Changing a nanobody against a Methanobrevibacter DUF4406 protein

The target is a DUF4406 domain-containing protein from Methanobrevibacter sp., possibly one domain of it: MSKLKIMLSRPMKGKTKTEIDKDTNEMANLIFDYYGEATYDIMSSIVEDHTEKSELECFSESIFFMSQADMLAMGHGWENSRGCKLEHEIAKAYNVPIIYLDDIKKELCE

The binder starts as this nanobody: QVQLVESGGGLVQTGGSLRLSCAASGRTFSGFTMGWFRQAPGKEREFVSSIRWARDRTFYANSVKGRFTISRDNAKNTVYLQMNSLKAEDTAVYYCAAWPGPSEEPSEDDDNVYWGQGTQVTVSS

In silico complex, binder last:
């Protein structure tokens, strides 16, 4: 059984690289704890060219990644992020399955 | 592209047993919650049972607790419903469903629910 790819949708505006890495690790840990490490691969974001891209260019790259994803995972606070909300709407419109990591976290704490 | 295919339905006598299977194809449902619903003539579709991915936690409608057992075989991408001590009121079309996330059953607004086409279970004396 080949691993499936999960794209992460998380708020990034106003956050440092250290904060983004911490959020990413937390999301990955939730996914691995709930699904098992053998089930899914976490898609890498484009690594470090965080300089001269417009917000629209960054969003277009997100759409390209989503086209390769088997699932979109919404991180904590996604409802308050324009980019996350747009990614969520595209996933709904194009039938990309969506999971909500706050719900996963609640389930794991039971 | 994505299919859930039920099998194992049929005619059975009161007190008998049947085992329903739901085989998934076109995508893996690893990580999905899977479950069973049923609809009798003239009634609304009702929840029967579900099994979450994590820890194989299971949920049952009160009307089937103790008689039905849900299980899954991840290697076969298949979920099962073992139905024992069948009663006339268990007669219905049984539908397999799969949805992302951990909820016991899908919300009415959830567009990401996959449904099978159903298999008939008929319980007679």
């Amino acid at each position: 059984m080949s691993k499936l790819k999960i794209m992460l949708s998380r708020p990034m505006k106003g956050k440092t690289k250290t904060e983004i890495d911490k959020d990413t690790n937390e999301m990955a840990n939730l996914i691995f704890d709930y699904y098992g490490e053998a089930t899914y691969d976490i898609m890498s974001s484009i690594v470090e060219d965080h300089t001269e891209k417009s917000e629209l260019e960054c969003f277009s790259e997100s759409i390209f990644f989503m086209s390769q994803a088997d699932m979109l995972a919404m991180g904590h606070g996604w409802e308050n992020s324009r980019g996350c909300k747009l990614e969520h709407e595209i996933a709904k419109a194009y039938n990309v399955p969506i999971i909500y990591l706050d719900d996963i976290k609640k389930e794991l704490c039971e | 592209q994505v299919q859930l295919v039920e099998s194992g339905g049929g005619l059975v006598q009161t007190g008998g047993s049947l085992r329903l299977s739901c085989a998934a194809s076109g995508r893996t449902f690893s990580g999905f919650t899977m479950g069973w619903f049923r609809q009798a003539p003239g009634k609304e579709r009702e929840f029967v049972s579900s099994i979450r991915w994590a820890r194989d936690r299971t949920f049952y409608a009160n009307s089937v607790k103790g008689r039905f057992t849900i299980s899954r075989d991840n290697a076969k991408n298949t979920v099962y419903l073992q139905m024992n001590s069948l009663k006339a009121e268990d007669t219905a079309v049984y539908y397999c469903a799969a949805w992302p996330g951990p909820s016991e059953e899908p919300s009415e607004d959830d567009d990401n629910v996959y449904w099978g086409q159903g298999t008939q279970v008929t319980v007679s004396s």

The target site includes strand residues Leu4, Tyr40, Met71 and Ile98, loop residue Pro97, and helix residues Tyr34, Tyr35, Asp103, Ile104 and Glu107. Numbering runs sequentially along each chain, without an antibody scheme. All structures and binding effects here are computed, and none has been tested experimentally.

Each mutant is built on the best design so far and compared with it. Changed residues are always the binder's, and the residues they touch are the target's.

The first mutant changes Ser30 to Glu in CDR1 and Arg55 to Gln in CDR2. Ser30 makes a backbone hydrogen bond to Tyr40, while Arg55 grazes Leu108 and Glu110. Would this be a stronger or a weaker candidate?

Result: Weaker, the model suggests, with no reliable placement on the target. Adding negative charge and removing positive charge may suit this partly acidic site poorly.

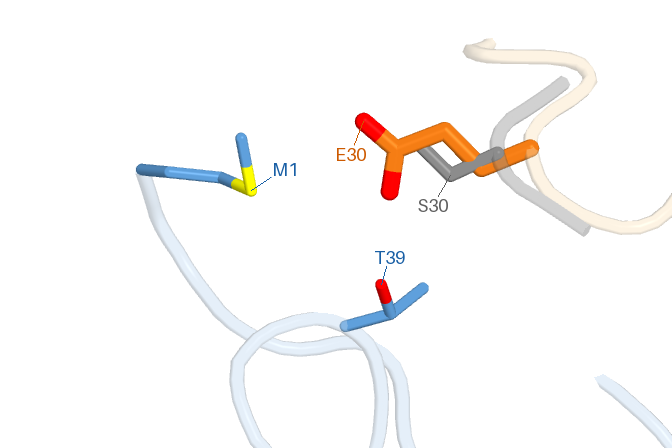
Ser30 to Glu near target Met1 and Thr39, with the old side chain gray, the new one orange and target residues blue. The close-ups each come from a single predicted structure, whose polar contacts are dashed; some don't hold up in repeat predictions, and the text doesn't count them.

In CDR2, Ala54 rests against Tyr34. Should changing Ala54 to Asn be avoided?

Result: Yes, predicted binding drops and the pose becomes uncertain. A larger, polar side chain may fit badly against the aromatic ring.

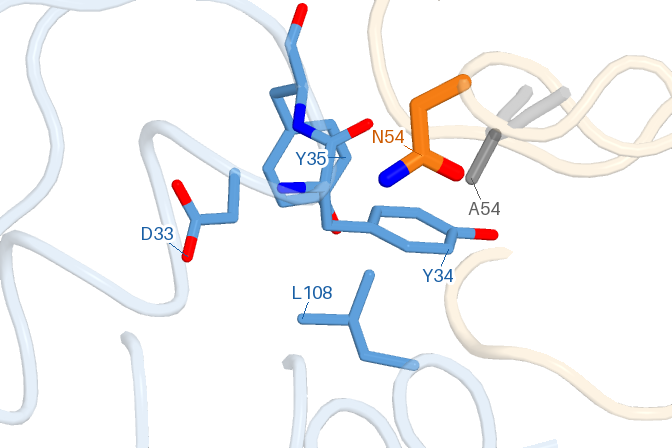
Ala54 to Asn, overlaid on the earlier pose, near target Tyr34 and Tyr35.

Thr28 in CDR1 lies against Leu4. With Thr28 to Met, which word fits the binding: stronger or weaker?

Result: Stronger, by prediction, and this becomes the best design so far. Met28 reaches Pro97, and binder Arg27 gains contact with target Met1, although binder Arg57 loses its salt bridge to target Glu110. A longer nonpolar side chain probably suits this hydrophobic patch.

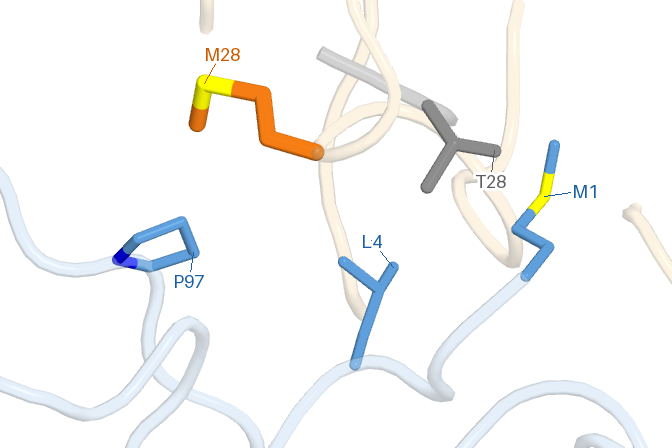
Thr28 to Met near target Met1, Leu4 and Pro97.

Pro100 in CDR3 touches Pro97 and makes a backbone hydrogen bond to Tyr35. Would Pro100 to Gly give a stronger or a weaker candidate?

Result: Much weaker, it seems, with no settled pose in the model. Glycine removes both the ring's packing surface and its restraint on the backbone, which may loosen the loop.

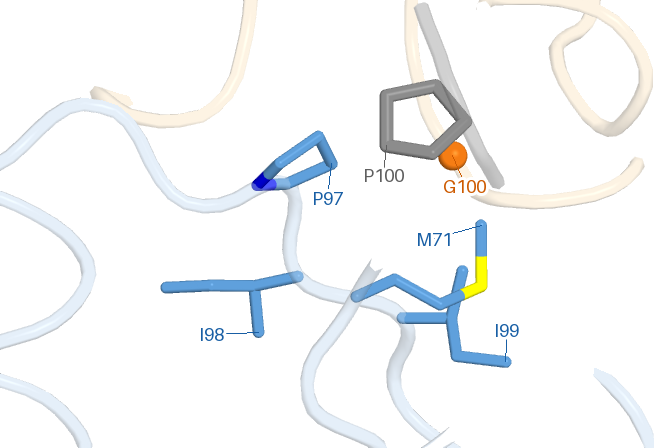
Pro100 to Gly near target Met71, Pro97 and Ile98.

Ser30 bonds to Tyr40 through its backbone, and Asn112 in CDR3 hydrogen-bonds to the backbone of Ile98. Should Ser30 to Gly with Asn112 to Leu be avoided?

Result: Not necessarily; the pair is predicted to be neutral and is not kept. Gly30 retains the Tyr40 bond, which needs no side chain. Leu112 trades its hydrogen bond for packing on Asn95 and Pro97, perhaps an even exchange.

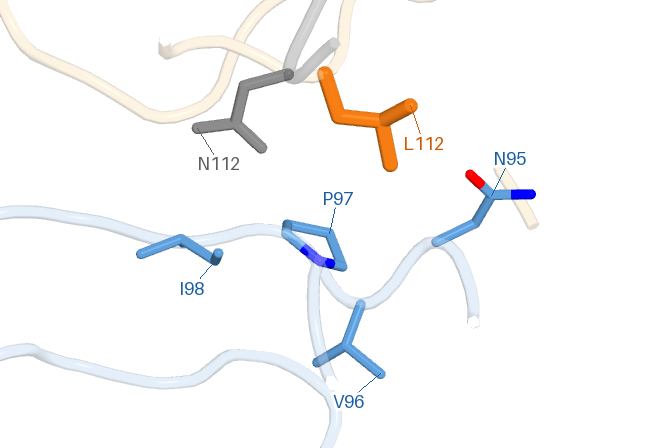
Asn112 to Leu near target Asn95, Pro97 and Ile98.

Arg52 in CDR2 lies along Glu107 and forms a salt bridge with it, and Ala54 touches Tyr34. For Arg52 to Gly with Ala54 to Asn, is binding stronger or weaker?

Result: Far weaker in the prediction, with no dependable pose. Asn54 alone caused a smaller setback in the starting design, so removing the whole side chain at 52 probably adds harm.

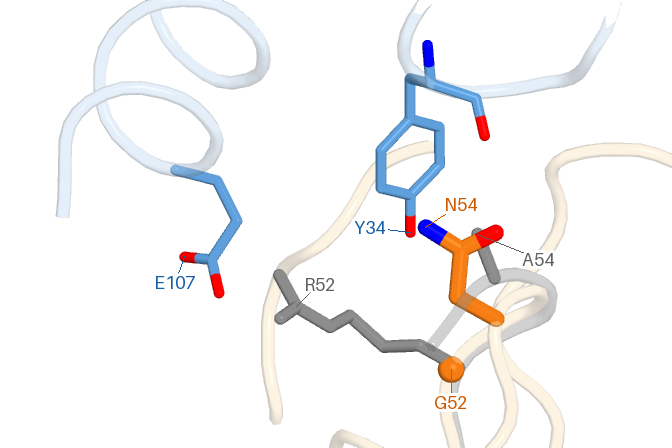
Arg52 to Gly and Ala54 to Asn, overlaid on the earlier pose, near target Tyr34 and Glu107.

Consider again Pro100, with its Pro97 and Tyr35 contacts. Would Pro100 to Ala make a stronger or a weaker candidate?

Result: Weaker, by the model, and its position is unclear. The loss is milder than with glycine, which fits alanine retaining some of proline's bulk and stiffness.

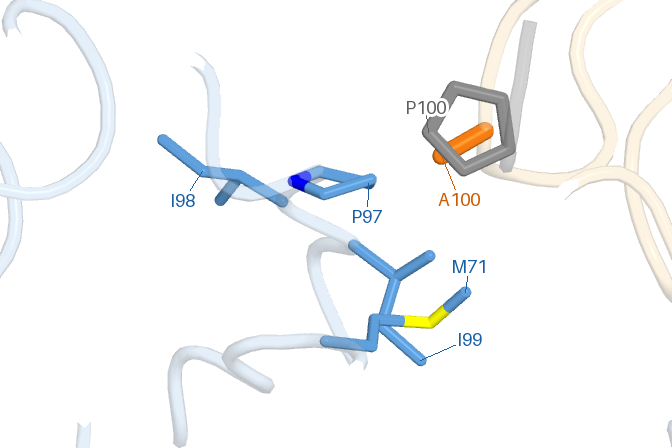
Pro100 to Ala near target Pro97, Ile98 and Ile99.

Trp53 in CDR2 leans on Tyr35 and hydrogen-bonds to its backbone, while Asn112 bonds to the Ile98 backbone. Should Trp53 to Met with Asn112 to Val be avoided?

Result: Yes, computed binding falls sharply, leaving no clear pose. Neither new side chain can donate a hydrogen bond. Since leucine was tolerated at 112, losing the tryptophan is the likelier cause, though this is not isolated.

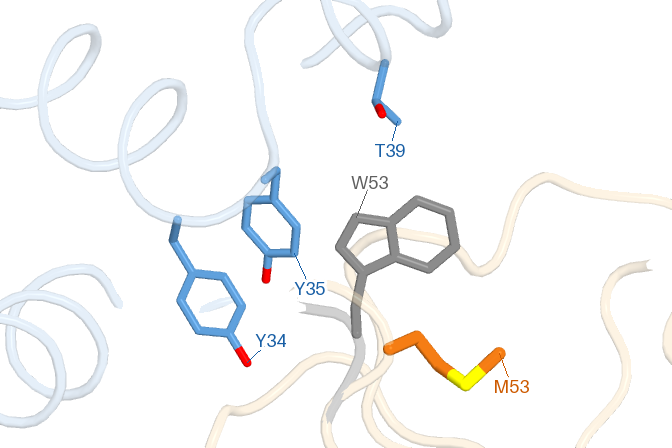
Trp53 to Met, overlaid on the earlier pose, near target Tyr34 and Tyr35.

Arg27 in CDR1 touches Met1 and Leu4 and hydrogen-bonds to the Ser2 backbone, and Asn112 bonds to Ile98. Does Arg27 to Phe with Asn112 to Ser make binding stronger or weaker?

Result: Much weaker, as modeled, and the binder cannot be placed reliably. Phenylalanine lacks arginine's flexible reach and polar tip, but Ser112 may also contribute.

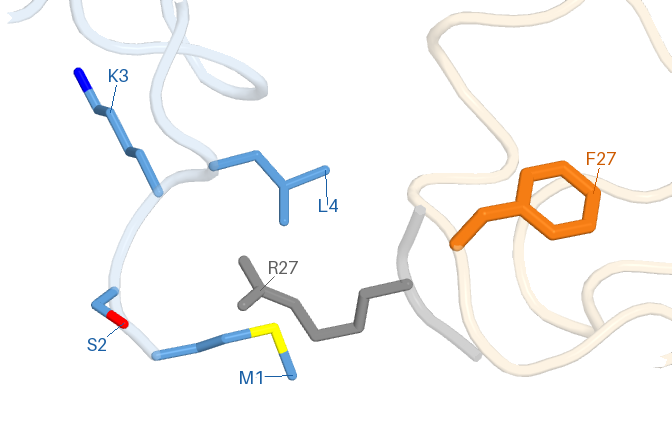
Arg27 to Phe, overlaid on the earlier pose, near target Met1, Ser2 and Leu4.

Arg55 brushes Glu107 and Leu108, while Pro102 in CDR3 nestles among Tyr34, Asp103, Ile104 and Glu107. Would Arg55 to His with Pro102 to Ile be a stronger or a weaker candidate?

Result: Far weaker, it appears, with an unresolved pose in the model. Branched isoleucine may not fit where the compact ring sits, though His55 could share the blame.

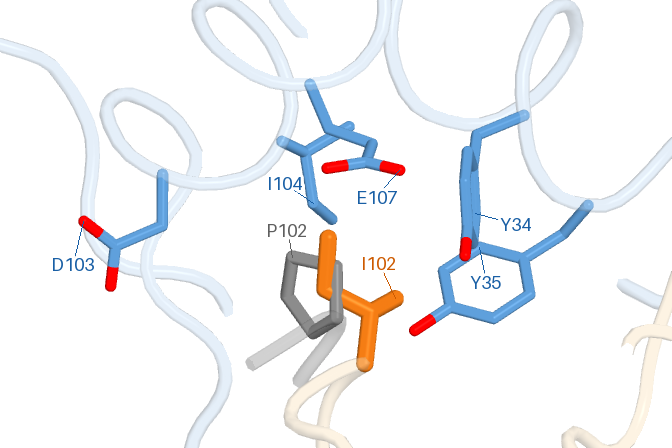
Pro102 to Ile near target Tyr34, Asp103, Ile104 and Glu107.

Gly31 in CDR1 just reaches Tyr35 and Tyr40, and Pro102 sits between Tyr34 and the Glu107 helix. Should Gly31 to Trp with Pro102 to His be avoided?

Result: Yes, expected binding drops steeply and no convincing pose emerges. Both changes add bulk close to the target, so crowding is plausible.

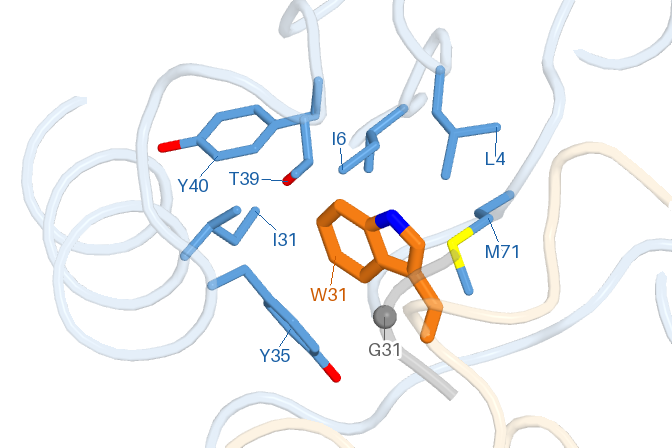
Gly31 to Trp near target Leu4, Tyr35, Tyr40 and Met71.

Ser30 has its backbone bond to Tyr40, and Thr33 in CDR1 lightly contacts Tyr34. For Ser30 to Leu with Thr33 to Leu, which fits: stronger or weaker?

Result: Much weaker, by prediction, with the placement in doubt. No new contacts can be read to show which leucine is responsible.

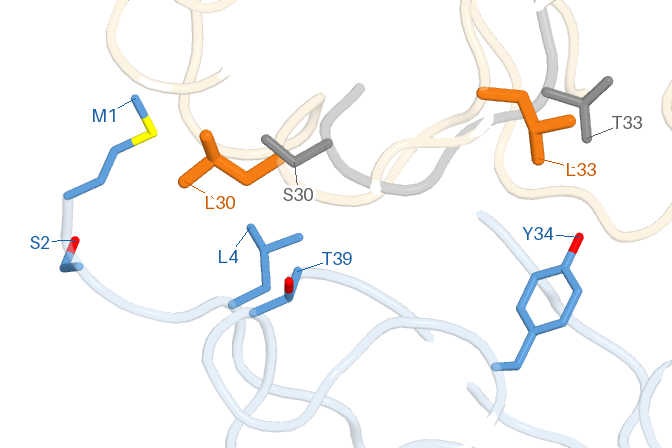
Ser30 to Leu and Thr33 to Leu near target Leu4, Tyr34 and Thr39.

Asp111 in CDR3 only skims Lys92. Would Asp111 to Gly give a stronger or a weaker candidate?

Result: Neither; it seems equivalent in the model and is not kept. Gly111 grazes Asn95 instead, suggesting that this position contributes little.

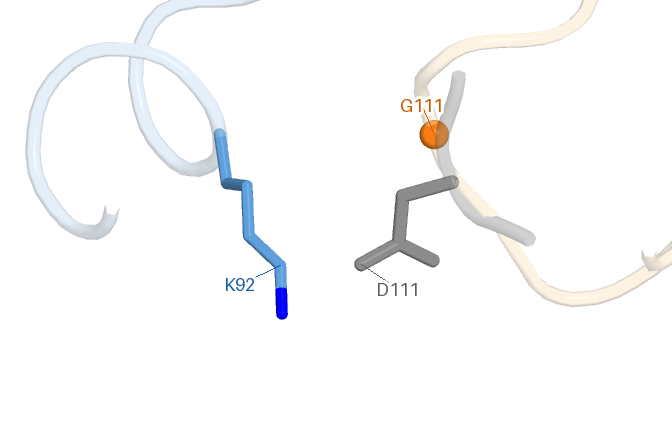
Asp111 to Gly near target Lys92.

Pro100 contacts Tyr35 and Pro97, and Pro102 contacts Tyr34, Asp103, Ile104 and Glu107. Should Pro100 to Gln with Pro102 to Phe be avoided?

Result: Yes, predicted binding falls a long way, with no trustworthy pose. Losing both rings probably alters the shape of CDR3.

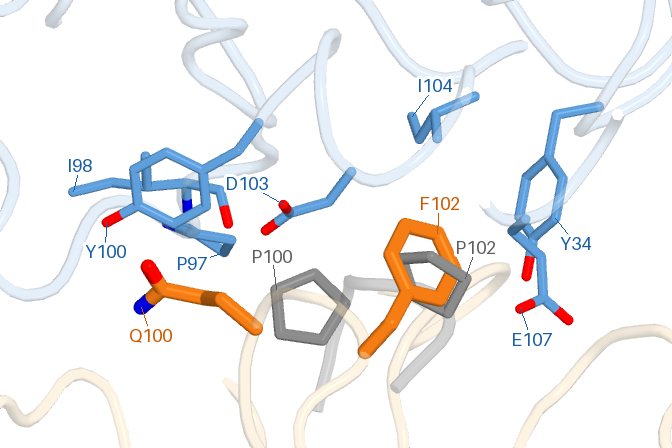
Pro100 to Gln and Pro102 to Phe near target Tyr34, Pro97 and Glu107.

Ser30 bonds to the target at Tyr40, and Arg52 pairs with Glu107. With Ser30 to Ile and Arg52 to Leu, is binding stronger or weaker?

Result: Far stronger, as computed, making this the best design so far. Ile30 packs against Leu4, and Leu52 still lies on Glu107 without the salt bridge. Binder Arg55 gains a hydrogen bond to the target's Leu108 backbone, and binder Pro100 meets target Ile98. Nonpolar packing probably helps, although the credit cannot be divided between the changes. Leu30 appeared with a different partner change, so it offers no clean comparison.

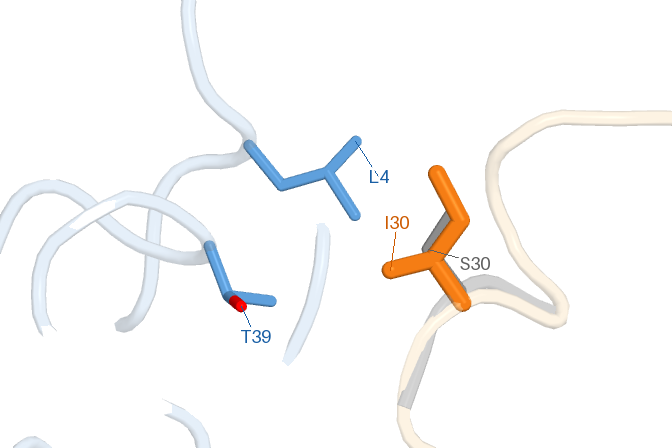
Ser30 to Ile near target Leu4 and Thr39.

Ser103 and Glu105 in CDR3 make no lasting target contact. Would Ser103 to Thr with Glu105 to Thr be a stronger or a weaker candidate?

Result: Stronger, the model indicates, and both changes are kept. Thr103 touches target Asp103, while Thr105 stays clear. Binder Arg55 gains packing on target Tyr34 and Glu107 but loses its Leu108 bond, and binder Asp110 loses its contacts with target Tyr100. The added methyl group at 103 or the reduced negative charge near an acidic helix may explain the gain.

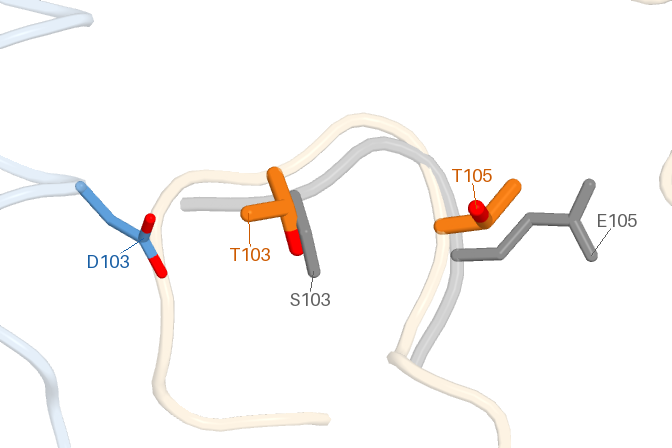
Ser103 to Thr and Glu105 to Thr near target Asp103.

Leu52 rests on Glu107. Arg55 now touches Tyr34, Glu107 and Leu108, forms a salt bridge with Glu107, and hydrogen-bonds to the backbones of Glu107 and Glu110. Should Leu52 to Phe with Arg55 to Ser be avoided?

Result: Yes, modeled binding drops, and the binder docks differently. Phe52 moves to Met71 and Pro97, and Ser55 holds no stable contact. Losing the arginine's network may release the original pose, though the bulkier Phe52 could also displace it.

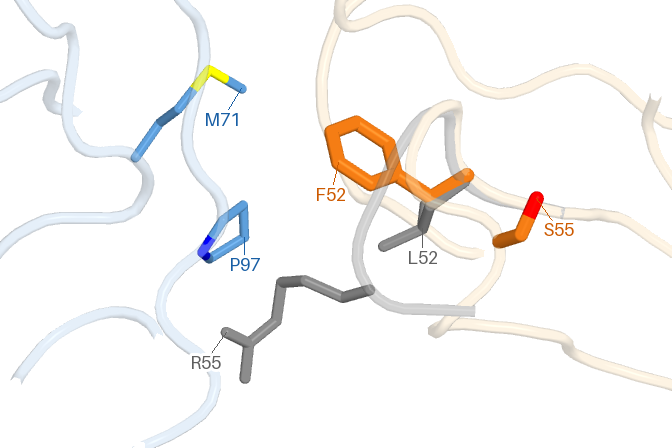
Leu52 to Phe and Arg55 to Ser, with the old binder overlaid on the new pose, near target Met71 and Pro97.

Met28 now only brushes Pro97, while Asn112 sits against it. For Met28 to Trp with Asn112 to Met, which fits: stronger or weaker?

Result: Weaker, by prediction. Trp28 still hardly reaches Pro97, Met112 spreads over Asn95, Val96 and Pro97, and binder Asp110 gains a salt bridge to target Lys92. These added contacts do not explain the decline.

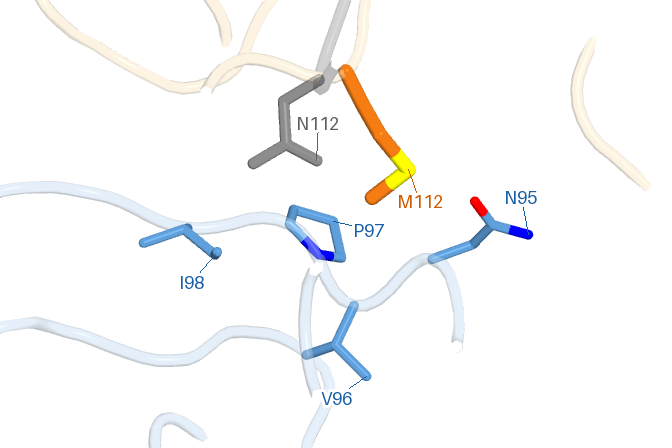
Asn112 to Met near target Asn95, Val96 and Pro97.

The best design overall carries Thr28 to Met, Ser30 to Ile, Arg52 to Leu, Ser103 to Thr and Glu105 to Thr. It is predicted to bind far better than the start, with moderate confidence in its interface.

Its sequence is: QVQLVESGGGLVQTGGSLRLSCAASGRMFIGFTMGWFRQAPGKEREFVSSILWARDRTFYANSVKGRFTISRDNAKNTVYLQMNSLKAEDTAVYYCAAWPGPTETPSEDDDNVYWGQGTQVTVSS

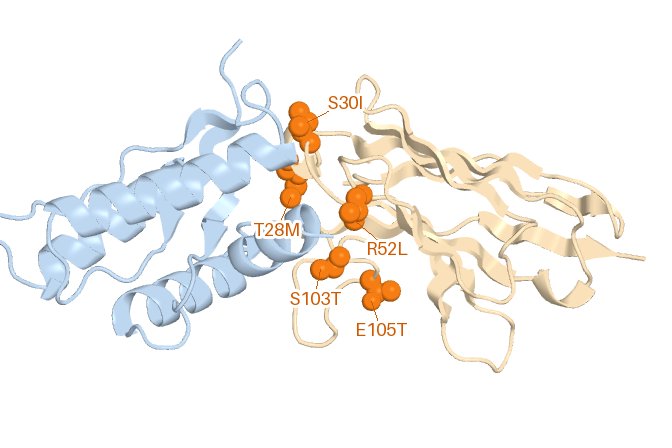
The final complex, with the target pale blue, the binder pale orange and side chains that differ from the start as orange spheres.

The predictions favor nonpolar coverage of the target's Leu4, Met71 and Pro97, supplied by binder Ile30 and Phe32 with Met28 at the edge. Hydrogen bonds from binder Arg27 to target Ser2, and from the backbone at 30 to target Tyr40, flank this patch. Around target Tyr34 and Glu107, they favor a small Ala54, an aliphatic Leu52, a compact Thr103 and positively charged Arg55 and Arg57. Binder Pro100 and Pro102 appear to carry the CDR3 contact, while positions 111 and 112 allow some variation.

The predictions argue against replacing Pro100 or putting Asn at 54. Less certainly, because the changes came in pairs, they discourage replacing Pro102, Arg27, Trp53 or Arg55, stripping 52 to glycine, and adding bulk at 28, 31 or 33 beyond what the final design carries.